Side-chain replacements in a minibinder modelled against the putative glycosyltransferase EpsF

The starting design was a 71-residue minibinder with two helices and a long loop rich in aspartate and aromatic residues. It sat against a helical surface and neighbouring loops of the putative glycosyltransferase EpsF from the Bacteroidota/Chlorobiota group. All structures and effects described here were computed, not measured.

Target sequence: MEIIHLILGKANPERMNGVNKVVHQLATQQHLFGEQVAVWGITSDTSVNYNERNFETRLFLKQKNPFAFSSQLKEALLNKKGKAIFHLHGGWIPVYYRLARFLYHNKIEFVITPHGAYNTIAMRKNFWLKKIYFQFFERKILNRASSIHCIGKSERNGLQEFYRTRKTILLPYGFELKSTIELKKRDEDHFVLGFIGRLDIYTKGLDTLLLAFKKFHRKMPQSQLWIVGDSKEKPALEKKIDALKLSHAVILYGSKFGSEKEQLLQAMDVFVHPSRNEGLPLSVIEAASFGKPCIVTDATNIGSLVTKYNAGQTIYRQSSNQLEAAMNAVVAGWTSPSKFVELQQNAIRMIQENYNWNTLLQQFHQQLYKLQ

Starting binder sequence: MDDFFFRTDELEARRLYDFLQRLFRRGEIDDDDEAYRILQRHFPDFFPNNGGPYSDDDDGYYSFFSDDYYY

The predicted pose of the binder on its target:
């Protein structure tokens, strides 16, 4: 059974839209895992302007009508009846309305990954327009899909406001682990809590984080809080830091990427991510893959794993007192060299067992595509 | 940069929703193309003829409600 990814564009990982990057990675890994896989793109330009890849790609010209698709794509879809399962990528895409109708009418199975289009925050924006468009178009796509791949609880919950279904499958994206990780040696004179992400004060819980760190820092004056990221809210965050008299212990690094970000990850002792709402907590997954014990909220959607693996601390309410208590608990482990090594190994194992491509692709095969 | 391109008048959108519900229940609108033309007439900034506002040189990508990015 061939798996054919249907996407707008060409799955070129160098494009701004993140769906391209994710589909490119998924198809690459499916091929390496031994699946029959191809990507079919609907695009305004069918030229080959992407780097060499390990999966077959076919390109079809988009039509002037945003709902229409080419006769060439129609013929290609029919030729795959009984031979392939289609995987649509993205939400609120008008051409998928007619594609889903055509596939369903011809008894060609398909699944869909909206890629966070239904997150709770997203569904609150333009709520009434979304209700209209959903009733006439989007719901009919989902009715005809065999399964709906939600990337996290926020997307499943956001969808539930509009649509009752038992077809949702909750699976994260895969994450490629580094082949070697050096565990950090404890430095008694230097304790670093780190955060990496967009500086959205409310959504990322940076307000609560600063209040908790103030209380924690009084008891542990050798501690620092590293904040890596940027946004329009950076000046407001600086004012909060100054008002709390934390400028000496909180360091704003700005946006960091590549080796600079990795150096900061290596150097911190504990990662902290107290978000109020999160789709897939990529920064937590990355930090844990570097062996960083994590302090997270339940809203990050990774808290149950952090608890299960003893890879840090999970708080269940947005509370500076609970977050401070979590900081104290992790420090108690950190002061024991053997326990700190164990915490770091647990963080790595949490990611190895739950976010590696081999495990995820088996779950895609069995749960999403329902093959074999 | 301001996200005005996808902002809506929530009252106007809700009134359109209620209106379309009455038409739908009475069987006076059963053509999805007609529903889209009504949406497009009232909210052309959200429903342009060529898809969404992000349908330019990103290899022909276009999606309504551009707040669907991955996290």
């Amino acid at each position: 059974m061939e798996i054919i990814h249907l996407i707008l564009g060409k799955a070129n990982p160098e494009r701004m839209n993140g769906v391209n990057k994710v589909v490119h990675q998924l198809a690459t890994q499916q091929h390496l895992f031994g699946e029959q896989v191809a990507v079919w793109g609907i695009t305004s330009d069918t030229s080959v302007n992407y780097n060499e890849r390990n999966f077959e790609t076919r390109l079809f010209l988009k039509q002037k009508n945003p709902f229409a698709f080419s006769s060439q794509l129609k013929e290609a879809l029919l030729n795959k009846k009984g031979k392939a399962i289609f995987h649509l990528h993205g939400g609120w895409i008008p051409v998928y309305y007619r594609l889903a109708r055509f596939l369903y009418h011809n008894k060609i199975e398909f699944v869909i990954t909206p890629h966070g289009a239904y997150n709770t925050i997203a569904m609150r924006k333009n709520f009434w327009l979304k209700k209209i468009y959903f009733q006439f178009f989007e719901r009919k796509i989902l009715n005809r899909a065999s399964s709906i791949h939600c990337i996290g609880k926020s997307e499943r919950n956001g969808l539930q406001e509009f649509y009752r279904t038992r077809k949702t499958i909750l699976l994260p994206y895969g994450f490629e682990l580094k082949s070697t990780i050096e565990l950090k040696k404890r430095d008694e004179d230097h304790f670093v809590l780190g955060f990496i992400g967009r500086l959205d004060i409310y959504t990322k819980g940076l307000d609560t984080l600063l209040l908790a760190f103030k209380k924690f820092h009084r008891k542990m004056p050798q501690s620092q809080l590293w904040i890596v990221g940027d946004s329009k809210e950076k000046p407001a965050l600086e004012k909060k830091i100054d008002a709390l008299k934390l400028s000496h212990a909180v360091i704003l690094y700005g946006s960091k990427f590549g080796s600079e970000k990795e150096q900061l990850l290596q150097a911190m002792d504990v990662f902290v991510h107290p978000s109020r709402n999160e789709g897939l907590p990529l920064s937590v997954i990355e930090a844990a893959s570097f062996g960083k014990p994590c302090i997270v909220t339940d809203a990050t959607n990774i808290g149950s794993l952090v608890t299960k693996y003893n890879a840090g601390q999970t708080i269940y309410r947005q509370s500076s007192n609970q977050l401070e208590a979590a900081m104290n608990a992790v420090v108690a482990g950190w002061t024991s060299p053997s326990k700190f090594v164990e915490l770091q190994q647990n963080a790595i194992r949490m990611i190895q067992e739950n976010y590696n491509w081999n495990t995820l692709l088996q779950q895609f095969h069995q749960q999403l595509y329902k093959l074999q | 940069m301001d996200d005005f391109f996808f902002r809506t008048d929530e009252l106007e959108a809700r009134r359109l929703y209620d209106f379309l519900q009455r038409l739908f229940r009475r069987g006076e609108i059963d053509d999805d193309d007609e529903a889209y033309r009504i949406l497009q007439r009232h909210f052309p900034d959200f429903f342009p003829n060529n898809g969404g506002p992000y349908s330019d040189d990103d290899d022909g990508y276009y999606s309504f409600f551009s707040d669907d990015y991955y996290y």

The binder's helices covered a hydrophobic patch of the target formed by Trp128, Leu129, Ile132, Phe136 and Phe137, with binder Asp32 and Asp33 forming salt bridges at its edge. In the loop, binder residues 58 to 65 ran from target Arg15 and Asn17 to Trp92 and Tyr133. Each mutant was compared with the baseline, the best design up to that point.

Mutant 1, with p.Ala13Gly, p.Tyr36Ile and p.Tyr71Leu, scored far below the baseline. Gly13 only grazed target Trp128 and Leu129, against which the alanine had rested. Ile36 kept the contacts with target Phe67 and Phe137, and Leu71 reached target Val22 and Leu280. Glycine removes a methyl group and tends to destabilise helices, which may have contributed.

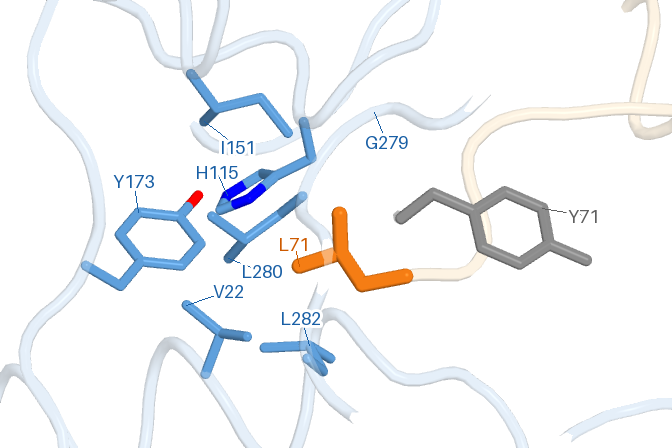
Close-up of p.Tyr71Leu with target Val22, His115 and Leu280, showing the old side chain in gray, the new one in orange and target residues in blue. Here and below, any dashes link polar atoms that lie close in one sampled model; the discussion ignores those that don't recur across predictions.

Mutant 2 combined p.Ala13Arg, p.Arg14Phe, p.Asp58Asn and p.Tyr62Leu, and its predicted affinity was much lower. It could not be placed reliably on the target. Ala13 and Arg14 had both adjoined target Trp128, and Asp58 had hydrogen-bonded to the backbone of target Asn17, but without new contacts the cause remained open.

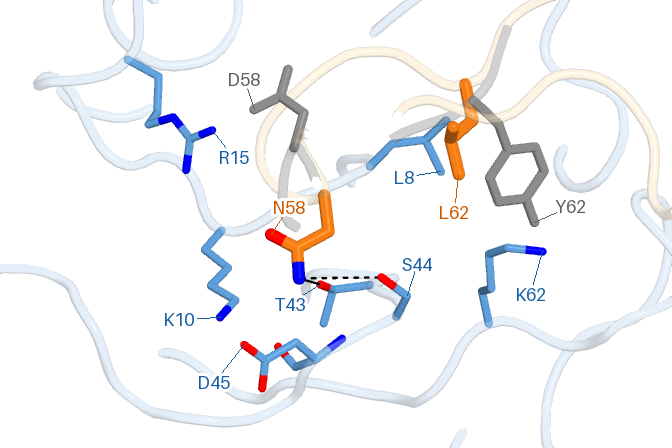
Close-up of p.Tyr62Leu and p.Asp58Asn with target Leu8, Arg15 and Lys62.

In mutant 3, p.Glu10Leu, p.Asp32Tyr, p.Asp59Glu and p.Tyr62His were together expected to hurt considerably. The binder shifted. Tyr32 lacked the salt bridge to target Lys140, Glu59 lost the one to target Arg15, and His62 hardly reached target Leu8. Glutamate kept the charge at position 59, so charge alone seemed insufficient to hold the loop.

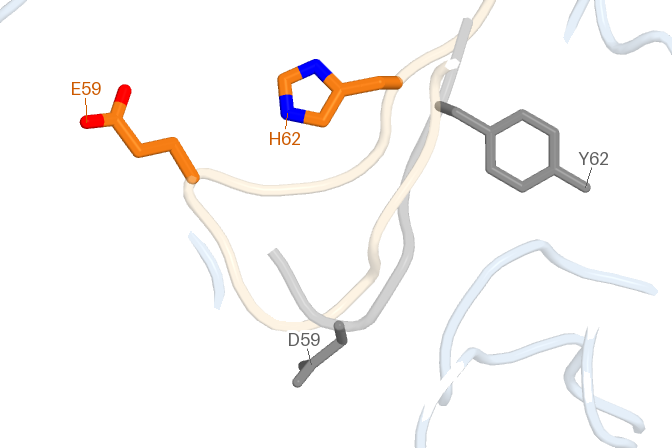
Close-up of p.Asp59Glu and p.Tyr62His, with the old binder laid onto the new pose and no target residue near enough to draw.

Mutant 4 (p.Gln21Lys, p.Asp32Asn, p.Ala35Phe and p.Asp67Ala) was far inferior by the score. Lys21 lost the hydrogen bond to target Gln135, and Asn32 the bonds to target Tyr97 and Lys140. Phe35 met target Phe67, whereas the alanine had met Phe136. Its bulk may have encouraged the accompanying shift, which separated binder Tyr17 from target Trp128.

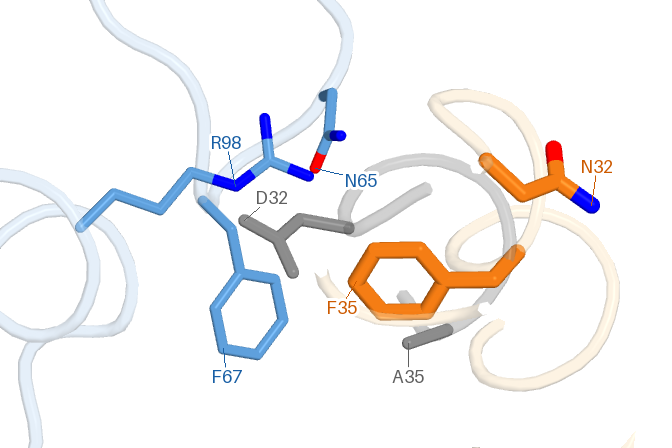
Close-up of p.Asp32Asn and p.Ala35Phe with target Phe67 and Arg98, the old binder laid onto the new pose.

Mutant 5 carried p.Ala13Ile, p.Leu16Met, p.Asp58Glu and p.Tyr61Pro, and scored well below the baseline. No dependable binding arrangement emerged. The replacements altered both the helix face against target Trp128, Leu129 and Ile132 and the loop beside target Asn17, so either region could have been responsible.

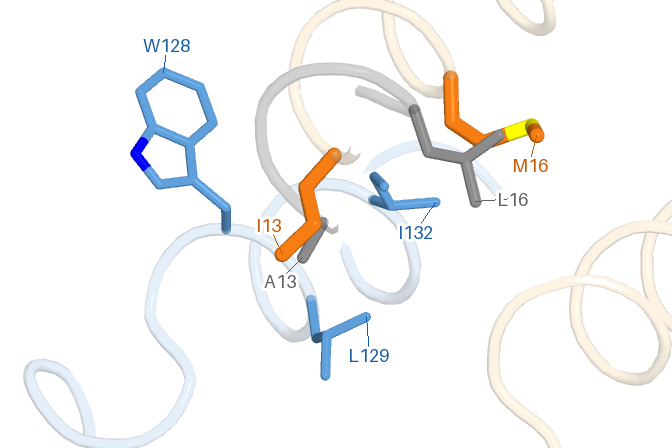
Close-up of p.Ala13Ile and p.Leu16Met with target Trp128, Leu129 and Ile132.

With p.Thr8Trp, p.Ala13Met and p.Asp59Gln, mutant 6 had a much lower predicted affinity. Position 8 stayed out of the interface, and Met13 preserved the contacts with target Trp128 and Leu129. Neutral Gln59, however, lost the salt bridge to target Arg15 and every other steady contact as the binder shifted. This again suggested that Asp59 anchored the loop.

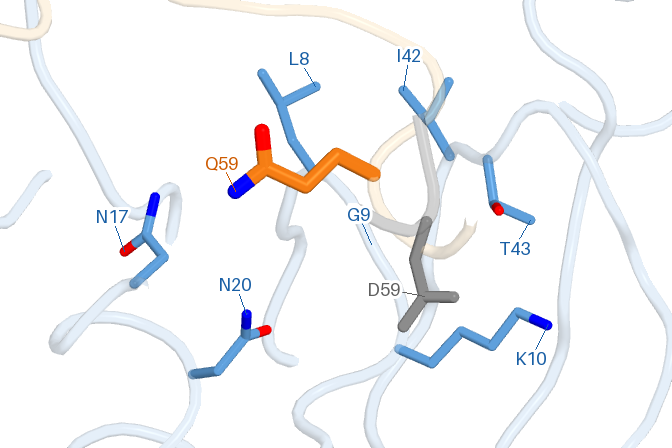
Close-up of p.Asp59Gln with target Gly9, Lys10 and Thr43.

The replacements p.Leu16Lys, p.Phe64Tyr and p.Phe65Asp in mutant 7 were expected to hurt greatly. The binder adopted a different pose, with Lys16 away from target Ile132 and Tyr64 against target His115. Asp65 left the site around target Trp92, Leu129 and Tyr133 that the phenylalanine had filled. Charged groups probably suited these largely nonpolar surfaces poorly.

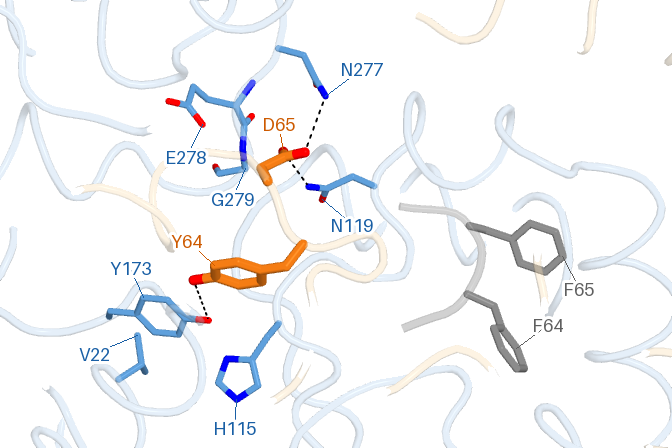
Close-up of p.Phe64Tyr and p.Phe65Asp with target His115, Asn277 and Glu278, the old binder laid onto the new pose.

Mutant 8, bearing p.Asp32Glu, p.Phe47Asn, p.Tyr61Glu and p.Ser63Lys, was markedly inferior by the score. In a shifted pose, Glu32 formed salt bridges with target Arg98 and Arg101 in place of Lys140. The other three positions lost their hold on target Tyr133, Leu8 and Asn17, and Gly91, respectively. The new ion pairs apparently could not compensate.

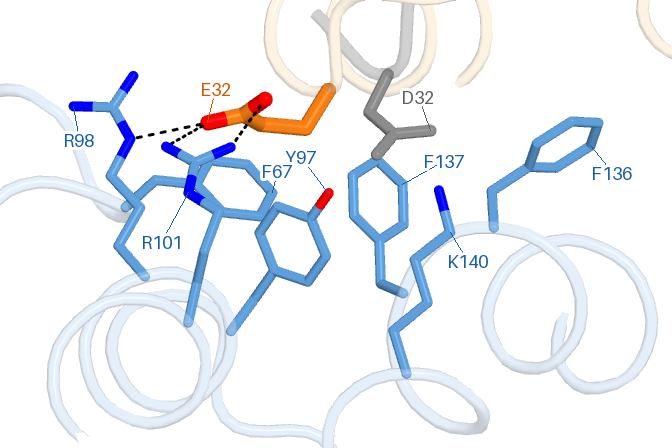
Close-up of p.Asp32Glu with target Arg98, Arg101 and Lys140.

For mutant 9, with p.Glu10Arg, p.Tyr36Lys and p.Ser63Thr, predicted affinity was far lower. Its placement was too uncertain to assign contacts. Tyr36 had lain against target Phe67 and Phe137, and Ser63 had bonded to the backbone of target Gly91. Added positive charge near a lysine- and arginine-rich surface was one possible cause.

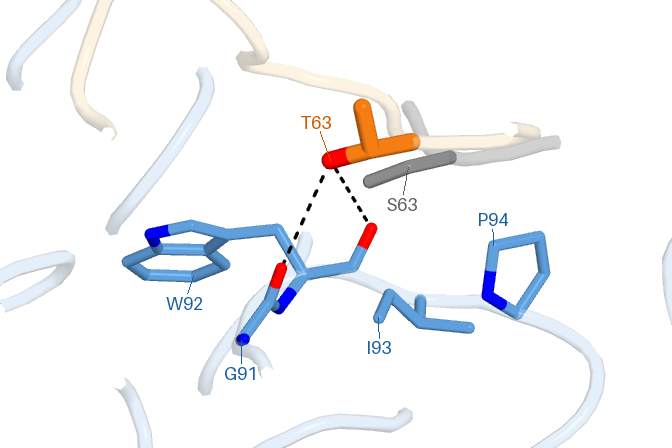
Close-up of p.Ser63Thr with target Gly91, Trp92 and Ile93.

Mutant 10 joined p.Asp32Glu, p.Tyr36Lys, p.Phe43Met and p.Asn50Tyr, and scored far below the baseline. It also lacked a credible pose. It removed the ring of binder Phe43 from target Leu129 and shared Lys36 with mutant 9, which cast suspicion on a charge beside the target's phenylalanines without isolating it.

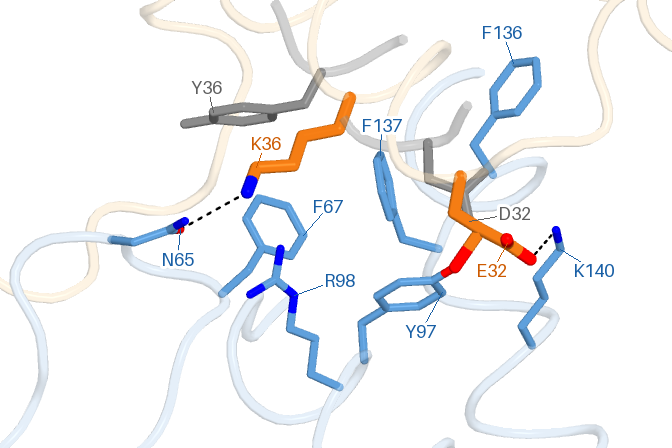
Close-up of p.Asp32Glu and p.Tyr36Lys with target Phe67, Phe137 and Lys140.

In mutant 11, p.Tyr17Gln, p.Asn50Ala, p.Phe64Tyr and p.Asp67Glu were expected to hurt substantially. The modelled complex was again unreliable. Asn50 and Asp67 had been peripheral, whereas Tyr17 had covered target Trp128, Lys131 and Ile132, and Phe64 had met target Pro94 and Tyr133. The two aromatic positions were therefore the likelier causes.

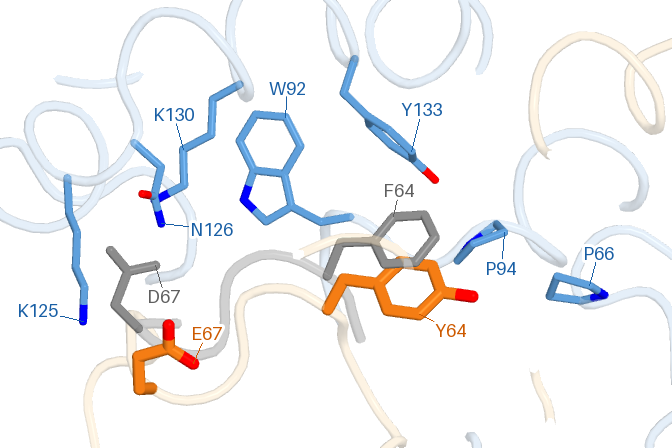
Close-up of p.Phe64Tyr and p.Asp67Glu with target Trp92, Pro94 and Lys125.

Mutant 12, with p.Asp33Glu, p.Phe46Gln and p.Tyr62Trp, scored above the baseline. The longer Glu33 kept the salt bridge to target Arg98 and also reached target Phe67. Trp62 retained target Leu8 and Pro94 but not Lys62. Gln46 largely withdrew from target Leu129, which binder Phe47 now contacted instead of Tyr133. Extra reach or a broader ring may have helped, though neither was tested alone. All three replacements entered the new baseline.

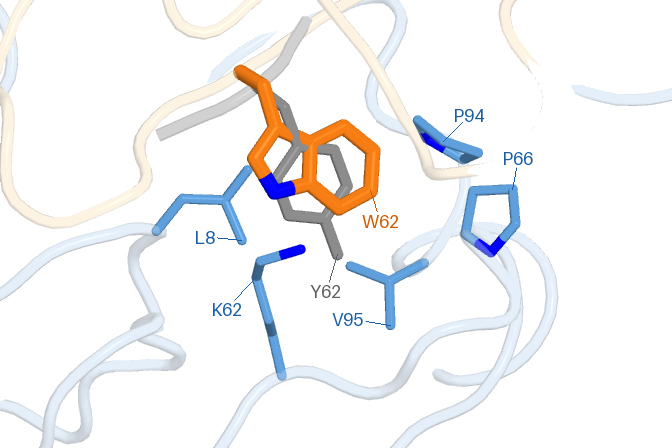
Close-up of p.Tyr62Trp with target Leu8, Lys62 and Pro94.

Mutant 13 added p.Glu10Asp, p.Leu39Asn and p.Tyr61Phe, and was far inferior by the score. No pose could be trusted. In the baseline, Glu10 bonded to the backbone of target Asn126 and Phe127, Leu39 rested on target Ile132, and Tyr61 lay by target Leu8 and Val19. A shorter acid or a polar group on the hydrophobic patch could plausibly explain the loss.

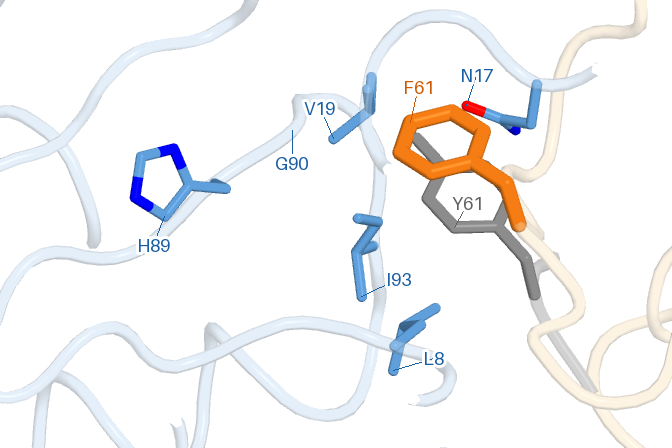
Close-up of p.Tyr61Phe with target Leu8, Asn17 and Val19.

With p.Tyr17Gln, p.Gln46Leu and p.Phe65Ile, the predicted affinity of mutant 14 was much lower. The binder shifted, Gln17 exchanging target Trp128 for a hydrogen bond to Gln135, and Leu46 meeting target Tyr133. Ile65 left the site at target Trp92 and only brushed His115. Hydrophobicity alone may thus have been inadequate at position 65, although Tyr17 was removed too.

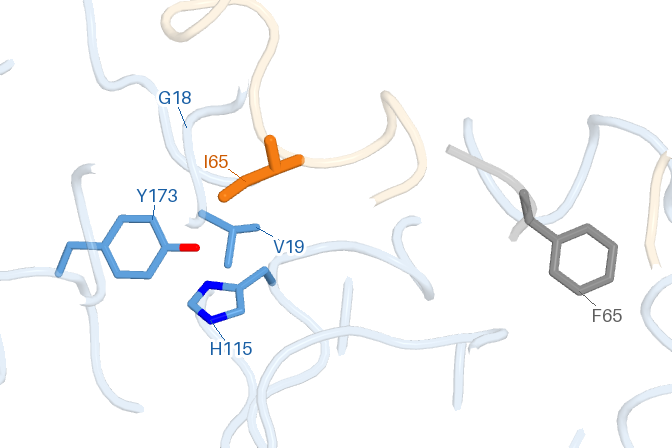
Close-up of p.Phe65Ile with target Val19, His115 and Tyr173, the old binder laid onto the new pose.

In mutant 15, p.His42Arg, p.Phe64Pro, p.Tyr70Glu and p.Tyr71Phe were together expected to help. Glu70 formed a salt bridge with target Arg198, where the tyrosine had made no lasting contact. Phe71 kept target His115 and Tyr173 and exchanged Gly279 for Ile151, while position 42 stayed clear of the target. Pro64 retained target Pro94 but lost Tyr133 and the backbone hydrogen bond to Trp92; binder Tyr36 now reached both Pro94 and Tyr133. Better terminal contacts and a stiffer loop may have outweighed these losses. All four replacements were carried forward.

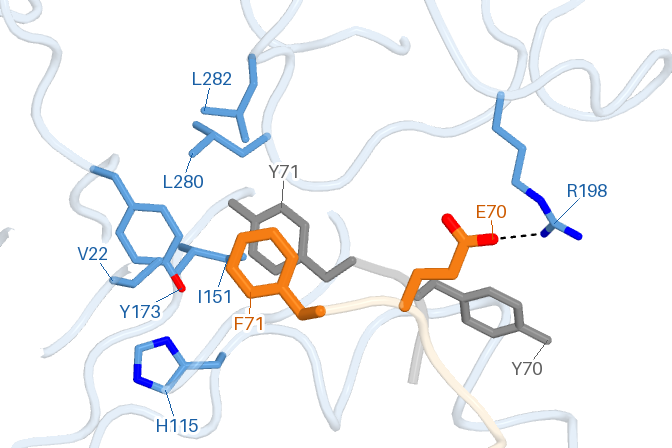
Close-up of p.Tyr71Phe and p.Tyr70Glu with target His115, Ile151, Tyr173 and Arg198.

Mutant 16, with p.Asp32Pro, p.Asn49Ala and p.Tyr61Gly, scored about level with the baseline, which was retained. Pro32 touched only target Phe136, giving up the bonds to Tyr97 and Lys140. Gly61 lost most of the tyrosine's contacts, and position 49 remained peripheral. The contacts did not explain why these losses cost so little.

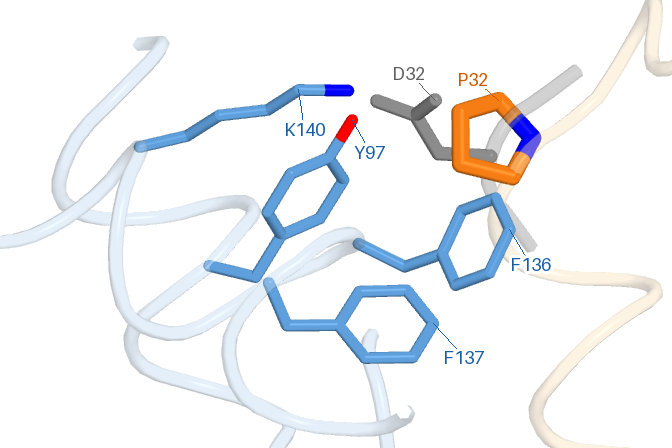
Close-up of p.Asp32Pro with target Tyr97, Phe136 and Lys140.

The best design overall was mutant 15, which scored above the starting design and had a confidently predicted interface. It carried p.Asp33Glu, p.His42Arg, p.Phe46Gln, p.Tyr62Trp, p.Phe64Pro, p.Tyr70Glu and p.Tyr71Phe.

Final binder sequence: MDDFFFRTDELEARRLYDFLQRLFRRGEIDDDEEAYRILQRRFPDQFPNNGGPYSDDDDGYWSPFSDDYEF

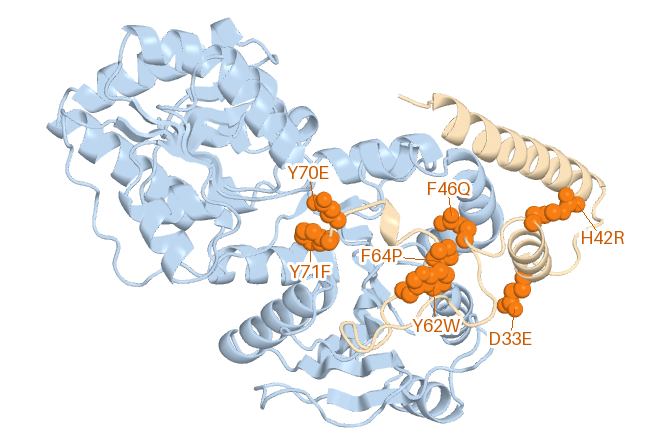
The final complex, with the target in pale blue, the binder in pale orange and side chains that differ from the start as orange spheres.

Since every mutant combined several replacements, the preferences of single positions remained inferences. The predictions favored a nonpolar helical face over the target's hydrophobic patch, with small binder Ala13 and Ala35, aliphatic Leu16, Leu20 and Leu39, and aromatic Tyr17, Phe24 and Tyr36. In the binder loop they favored Phe65 against target Trp92 and Tyr133, Ser63 at the backbone of target Gly91, and Phe71 near target Ile151 and Tyr173.

Around this core, they favored binder acids of suitable reach: Glu33 for target Arg98, Asp59 for Arg15 and Glu70 for Arg198, with Glu10 and Asp58 bonding to the target backbone. The side chains of binder Asp32 and Tyr61 appeared dispensable in the final design, and position 64 accepted proline. The predictions argued against combinations that put charged or polar groups at binder positions 16, 36 or 39, removed the rings at 17 or 65, or lengthened or neutralised Asp59.